Swapping residues in a nanobody against ribulose-phosphate 3-epimerase

The target, ribulose-phosphate 3-epimerase from the Terrabacteria group: MSRIAASVLAADFGRLGEVVAESEAAGVDRFHLDVMDGHFVPNLTFGPVVIEAIRKRTDRPLDVHAMVREPERLAPDLVRAGADLLAFHLEATPHPHRLLEAIRGLGAKAGIAVNPGTPVEALADLLELTDQVLLMSVNPGFAGQRFIERTYRRLETLVRMRRDEGLGFEIAVDGGVKPENAGRLAGLGADVLVAASGLYNGRPVAENLAAYREALGDPGGALPR

The starting binder, a nanobody: QVQLVESGGGSVQAGGSLRLSCAASGNTSGIVIMGWFRQGPGKEREGVASILLEDDVTYYTDSVKGRFTISQDNAKNTIYLQMNSLKPEDTAMYFCAGLSLKEASAGDYAALAYWGRGTQVTVSS

Here is the predicted structure of the unmutated complex.
Amino acid sequence: MSRIAASVLAADFGRLGEVVAESEAAGVDRFHLDVMDGHFVPNLTFGPVVIEAIRKRTDRPLDVHAMVREPERLAPDLVRAGADLLAFHLEATPHPHRLLEAIRGLGAKAGIAVNPGTPVEALADLLELTDQVLLMSVNPGFAGQRFIERTYRRLETLVRMRRDEGLGFEIAVDGGVKPENAGRLAGLGADVLVAASGLYNGRPVAENLAAYREALGDPGGALPR
Amino acid sequence: QVQLVESGGGSVQAGGSLRLSCAASGNTSGIVIMGWFRQGPGKEREGVASILLEDDVTYYTDSVKGRFTISQDNAKNTIYLQMNSLKPEDTAMYFCAGLSLKEASAGDYAALAYWGRGTQVTVSS
């Protein structure tokens, strides 16, 4: 069954302790934190201080998604702050193989994210070192985006690549994931679904999470009536 | 609109101390994190220290741990950076930054950052 990662960036940072407690009590499987540098993407966030704040309040897994230029420079800080998994963008470094090794050497699981326009096949020679592929279903760091339908085909390709080489990496999907598409993503082989505004939208987290869980009980995804 | 104003920069000999201040003014109610970044000669801008204003959780980059302390005075909407045991490699333009969540709750936007103009710190050997 696919796991639900709660995207903290979509929640109220001014009440981070309450957000983490409510999400954990509702039963989210892990937390997901986007870190942005204003260079790789147009927005800026603070990563390490938020990671430490989350870490102090929960022992649930924390997946950190670094949308930063030169991720090599920030990776030690993010892992030391408490990231259990650190994903960087393939497009952000000329040395992704070296960085995957470095993240593992720091004691974290190593992930690699790909933008919607980057062929997933570009990951082929990296997958033996990879604990998670993070498949972006929107262009990271831009407003007003809808789930990109080509993600389903890209997910199928990743599942096939994993099977053909007998590998065990997780596949996570991030961007516009809602109950309406969660079942199909899970049925196609997504292991982790990153839930953002579908989880943090003014209604209780437990109710929003239940909608995702219901959709995950349908292995073919929600079908149109 | 938010304005961030740094002060307290200057020149100091190695081993010395300086204290930077960053006062936030304007519509500051949405700012949840503040911090310090620096850019040395010929280098990229890097994070130095940050503080989550709600509960005083702090973070420091390794090169300054044990030497620098970030703090806040919530009543004055001000953060400070106490810099002790300064080294020539700490020479940089220091920028205050603040993060507002107003844009973070609008769907696909992550956050809105505000930047000060910077204050120069020069550490001579």

Residues are numbered sequentially along each chain, without an antibody numbering scheme. All structures and effects on binding described here came from computer prediction, with no laboratory test behind them.

The site centred on a hydrophobic patch formed by the target's loop residues F13, L44 and F46 and the helical V49. The binder covered it with V32 and I33 from CDR1, S50 from CDR2, L99, L101 and A113 from CDR3, and framework residues F37 and W115. At the polar rim, the binder's Y59 hydrogen-bonded to the target's D77, while its D55 and D62 formed salt bridges with the target's R57 and R80.

1. The binder bearing L to I at position 99, in CDR3, was predicted to perform like the starting design. Leucine had rested against the target's T45 and F46, whereas isoleucine touched L44 and F46. Both side chains are hydrophobic and equal in size, so they probably covered the patch equally well. The swap was not kept.

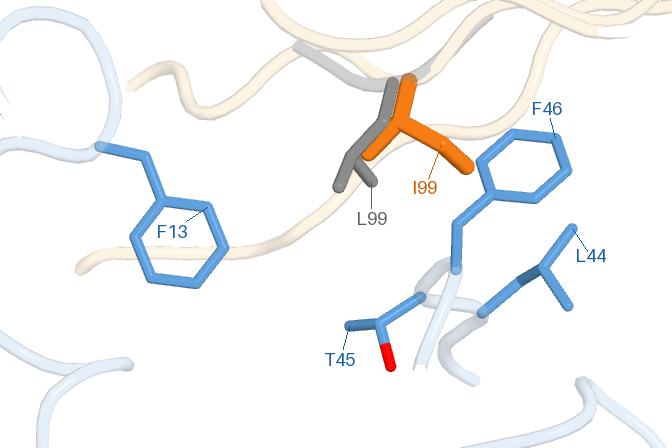
L to I at position 99 beside F13, L44, T45 and F46, with the old side chain gray, the new one orange and target residues blue. These views use one predicted model apiece and draw its polar contacts as dashes; the text counts only contacts that most of the models share.

2. Swapping Y to H at position 109, in CDR3, was expected to leave binding about as it was. Tyrosine had made no consistent contact with the target, and histidine leaned on the target's A11. Trading one ring for another apparently mattered little, and the starting design remained the best so far.

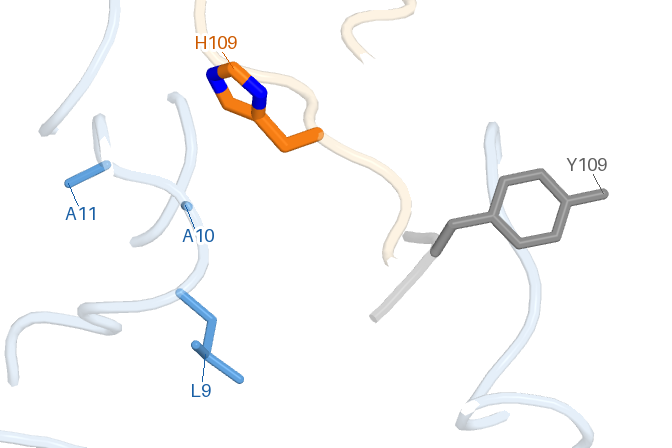
Y to H at position 109 near the target's L9, A10 and A11.

3. Introducing D to E at position 108, in CDR3, increased the predicted affinity. Aspartate had touched the target's A143 and hydrogen-bonded to the backbone of G144; glutamate lay against S197 instead. The binder's L99 also gained contact with the target's F13, and its Y109 with D12. With the charge unchanged, the longer side chain may have let the loop settle differently. This became the best design so far.

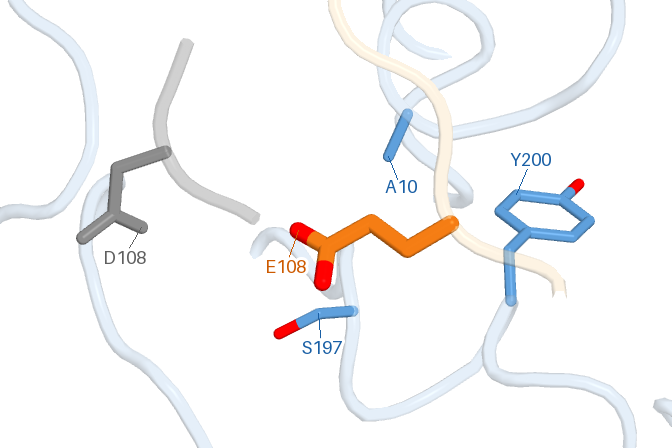
D to E at position 108 with the target's A10, S197 and Y200.

4. The design carrying A to N at position 113, in CDR3, matched the best design so far in predicted binding. Asparagine kept alanine's contact with the target's L44 and added a hydrogen bond to its backbone. However, the binder's V32 lost touch with the target's G14, and its L101 with D12, which may have offset the new bond. The swap was set aside.

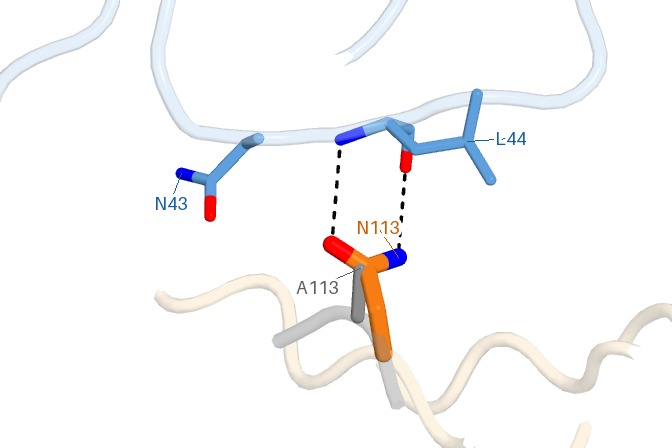
A to N at position 113 next to the target's N43 and L44.

5. Swapping Y to P at position 59, in CDR2, was expected to weaken binding greatly. Tyrosine had lain across the target's P48, V49 and D77, hydrogen-bonding to D77. Proline touched P48, V49 and E52 but no longer reached D77. It has no hydroxyl to donate and constrains the backbone, and either could explain the loss. Tyrosine stayed.

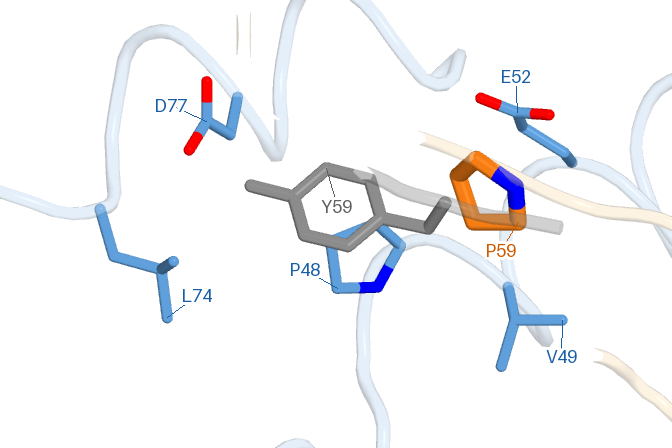
Y to P at position 59 among the target's P48, V49, E52 and D77.

6. Introducing Y to G at position 109 sharply decreased the predicted affinity. In the best design so far, Y109 sat against the target's A11 and D12, and its backbone hydrogen-bonded to that of A10. Glycine only grazed L9 and A10, the binder shifted, and its L101 lost the target's D12. Since histidine had been tolerated earlier, this position probably needed some bulk to steady the loop. The swap was dropped.

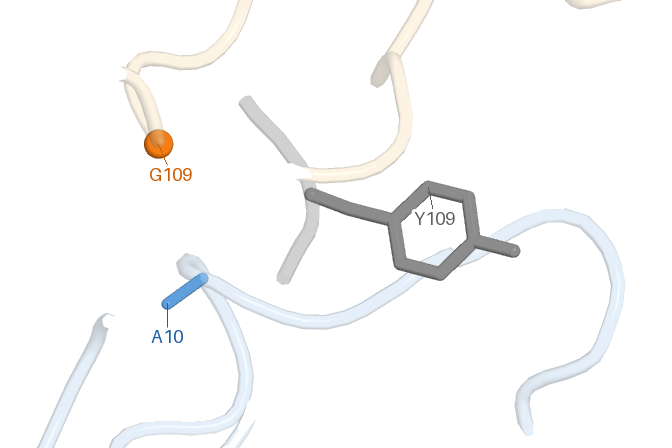
Y to G at position 109 near the target's A10.

7. The binder bearing both A to H at position 111 and A to N at position 113, in CDR3, was predicted to outperform the best design so far. The backbone of A111 had hydrogen-bonded to the target's N43, whereas histidine only brushed M36, N43 and T45. N113 again bonded to the backbone of the target's L44, and the binder's A97 gained contact with F46. Because N113 alone had been neutral, the gain probably came from histidine or from the pairing, though histidine's faint contacts did not explain it. Both swaps were carried forward.

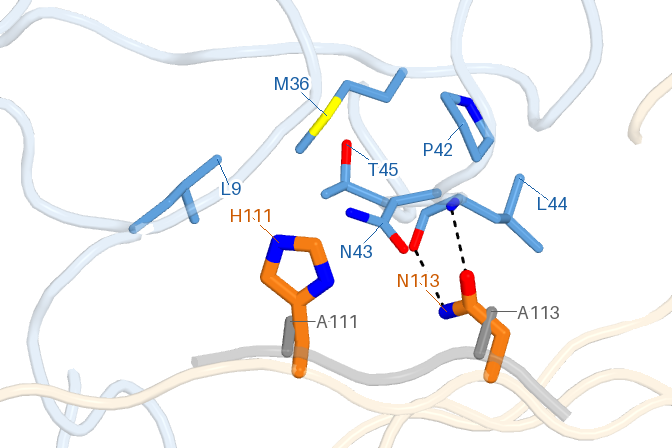
A to H at position 111 and A to N at position 113 with the target's L9, M36, N43, L44 and T45.

8. Swapping S to P at position 50, in CDR2, was expected to weaken binding severely. Both residues touched the target's F46 and V49. The binder's Y59 gained a hydrogen bond to the target's R80 and lost contact with E52, hardly enough to account for the drop. Proline lacks a backbone NH and may have distorted the strand here. Serine stayed.

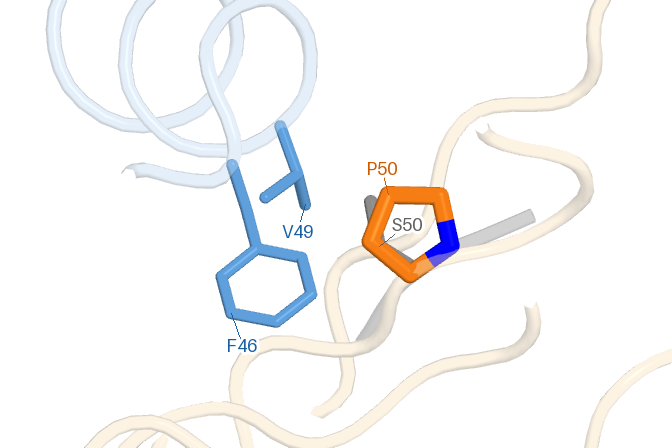
S to P at position 50 against the target's F46 and V49.

9. Introducing H to D at position 111 greatly lowered the predicted affinity. Histidine had lightly touched the target's M36, N43 and T45, while aspartate just skimmed N43. The binder's E108 and Y109 picked up the target's A143 and L9, but its V32, Y59 and A97 lost G14, E52 and F46, respectively. A negative charge without a partner was plausibly more costly here than either alanine or histidine. The swap was rejected.

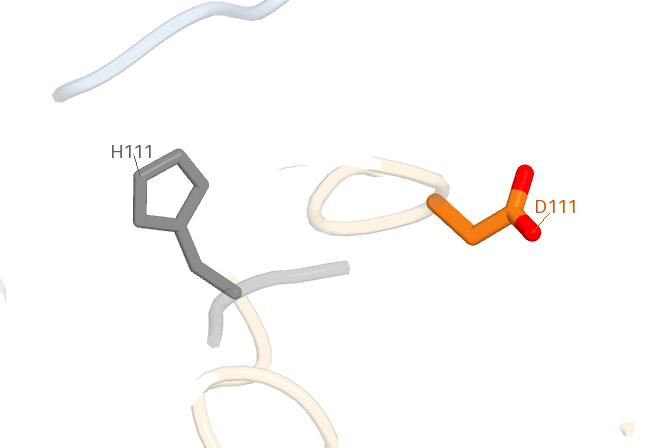
H to D at position 111, with no target residue close enough to be drawn.

10. The design carrying G to Q at position 98 and G to E at position 107, both in CDR3, was predicted to underperform the best design so far. Position 98 remained in marginal contact with the target's F46. G107 had grazed the target's A10 and Y200 to G202, whereas glutamate met Q145 and formed a salt bridge with K178. The binder shifted, its E54 bonding to the target's backbone at L16 and G17 while its V32 and I33 lost G14 and F13. The new polar contacts apparently did not repay the disturbance, though this design could not separate the two swaps. Neither was kept.

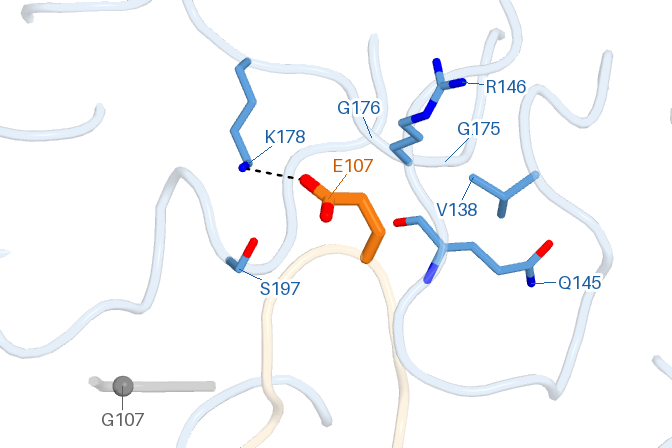
G to E at position 107 near the target's Q145, K178 and S197.

11. Swapping L to S at position 101, in CDR3, was expected to improve binding greatly. Leucine had pressed against the target's D12 and F13; serine hydrogen-bonded to the backbone of F13. The binder's L52, V57 and L99 gained contact with the target's L16, E52 and T45, respectively, although its I33 lost F13 and its Y59 lost E52. A small polar side chain probably suited this exposed stretch of backbone and let neighbouring residues move closer. This became the best design so far.

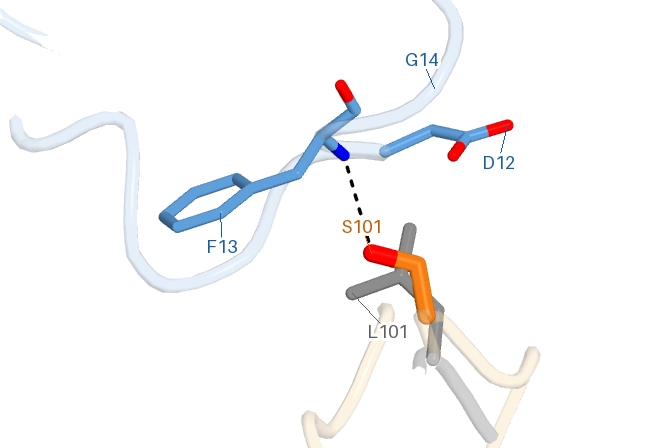
L to S at position 101 beside the target's D12, F13 and G14.

12. Introducing A to V at position 97 and Y to K at position 109, both in CDR3, sharply decreased the predicted affinity. Valine touched the target's F46 as alanine had, and lysine preserved tyrosine's backbone bond to A10 and its contacts with A11 and D12. The binder's W115 lost the target's L44, but the contacts otherwise offered little explanation, and neither swap could be singled out. Both were discarded.

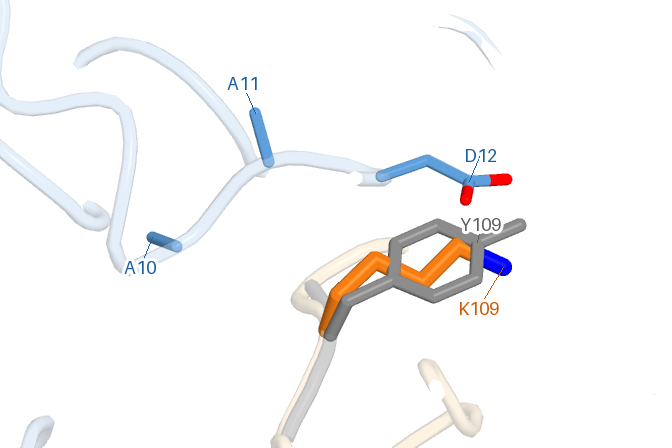
Y to K at position 109 with the target's A10, A11 and D12.

13. The binder bearing G to E at position 107 alone was predicted to fall short of the best design so far. Where glycine had skirted the target's A10 and Y200 to G202, glutamate rested on N201, with no salt bridge this time. The binder's Y109 also lost its backbone bond to the target's A10. Glycine's small size or flexibility may have helped position the loop, and it was retained.

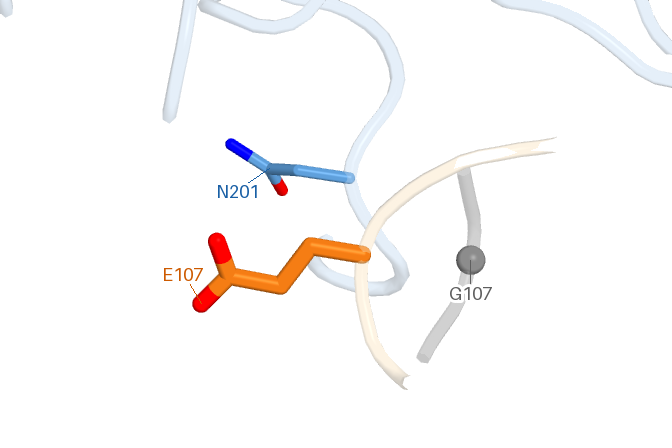
G to E at position 107 next to the target's N201.

14. Swapping Y to D at position 59, in CDR2, together with L to A at position 99, in CDR3, was expected to weaken binding drastically. The binder could not be placed reliably, so its new contacts were unknown. Tyrosine had engaged the target's P48, V49 and D77, and leucine its F13, T45 and F46. Aspartate might have repelled D77, and alanine might have left the hydrophobic patch underfilled, but their effects could not be separated. Neither swap was kept.

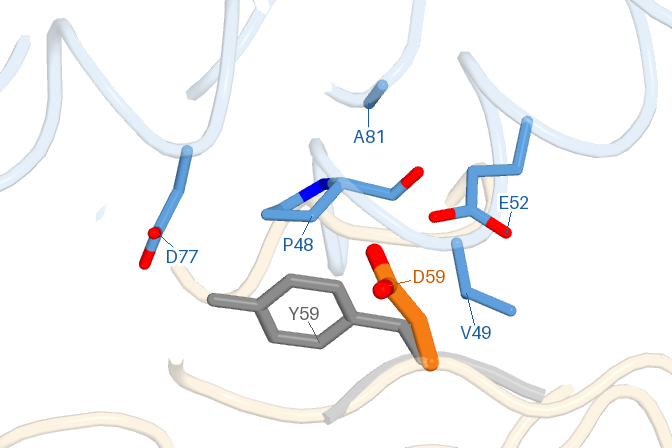
Y to D at position 59, laid onto the earlier design's pose near the target's P48, V49, E52 and D77.

The best design overall was design 11, which combined L to S at position 101, D to E at position 108, A to H at position 111 and A to N at position 113. It was predicted to bind far better than the starting design, with a confidently modelled interface. In this model the binder's H111 lay against the target's L9 and F13 and hydrogen-bonded to the backbone of L9 and A11.

Its sequence: QVQLVESGGGSVQAGGSLRLSCAASGNTSGIVIMGWFRQGPGKEREGVASILLEDDVTYYTDSVKGRFTISQDNAKNTIYLQMNSLKPEDTAMYFCAGLSSKEASAGEYAHLNYWGRGTQVTVSS

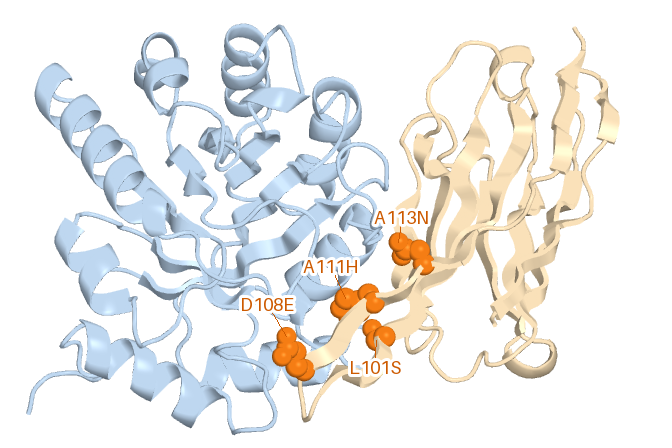
The whole final complex, with the target pale blue, the binder pale orange and the side chains that differ from the start as orange spheres.

The predictions favored a binder that covered the target's F13, L44, F46 and V49 with hydrophobic side chains, as V32, I33, F37, L99 and W115 did, with isoleucine also acceptable at 99. Around that core, they favored polar groups able to meet the target's backbone: serine at 101 and histidine at 111, the latter tested with asparagine at 113. They also preferred glutamate to aspartate at 108, tyrosine at 59 facing the target's D77, a ring at 109 and glycine at 107. The salt bridges from the binder's D55 and D62 persisted but were never tested. The predictions disfavored proline at 50 or 59, glycine at 109, glutamate at 107 and aspartate at 111, as well as the pairings of V97 with K109 and D59 with A99.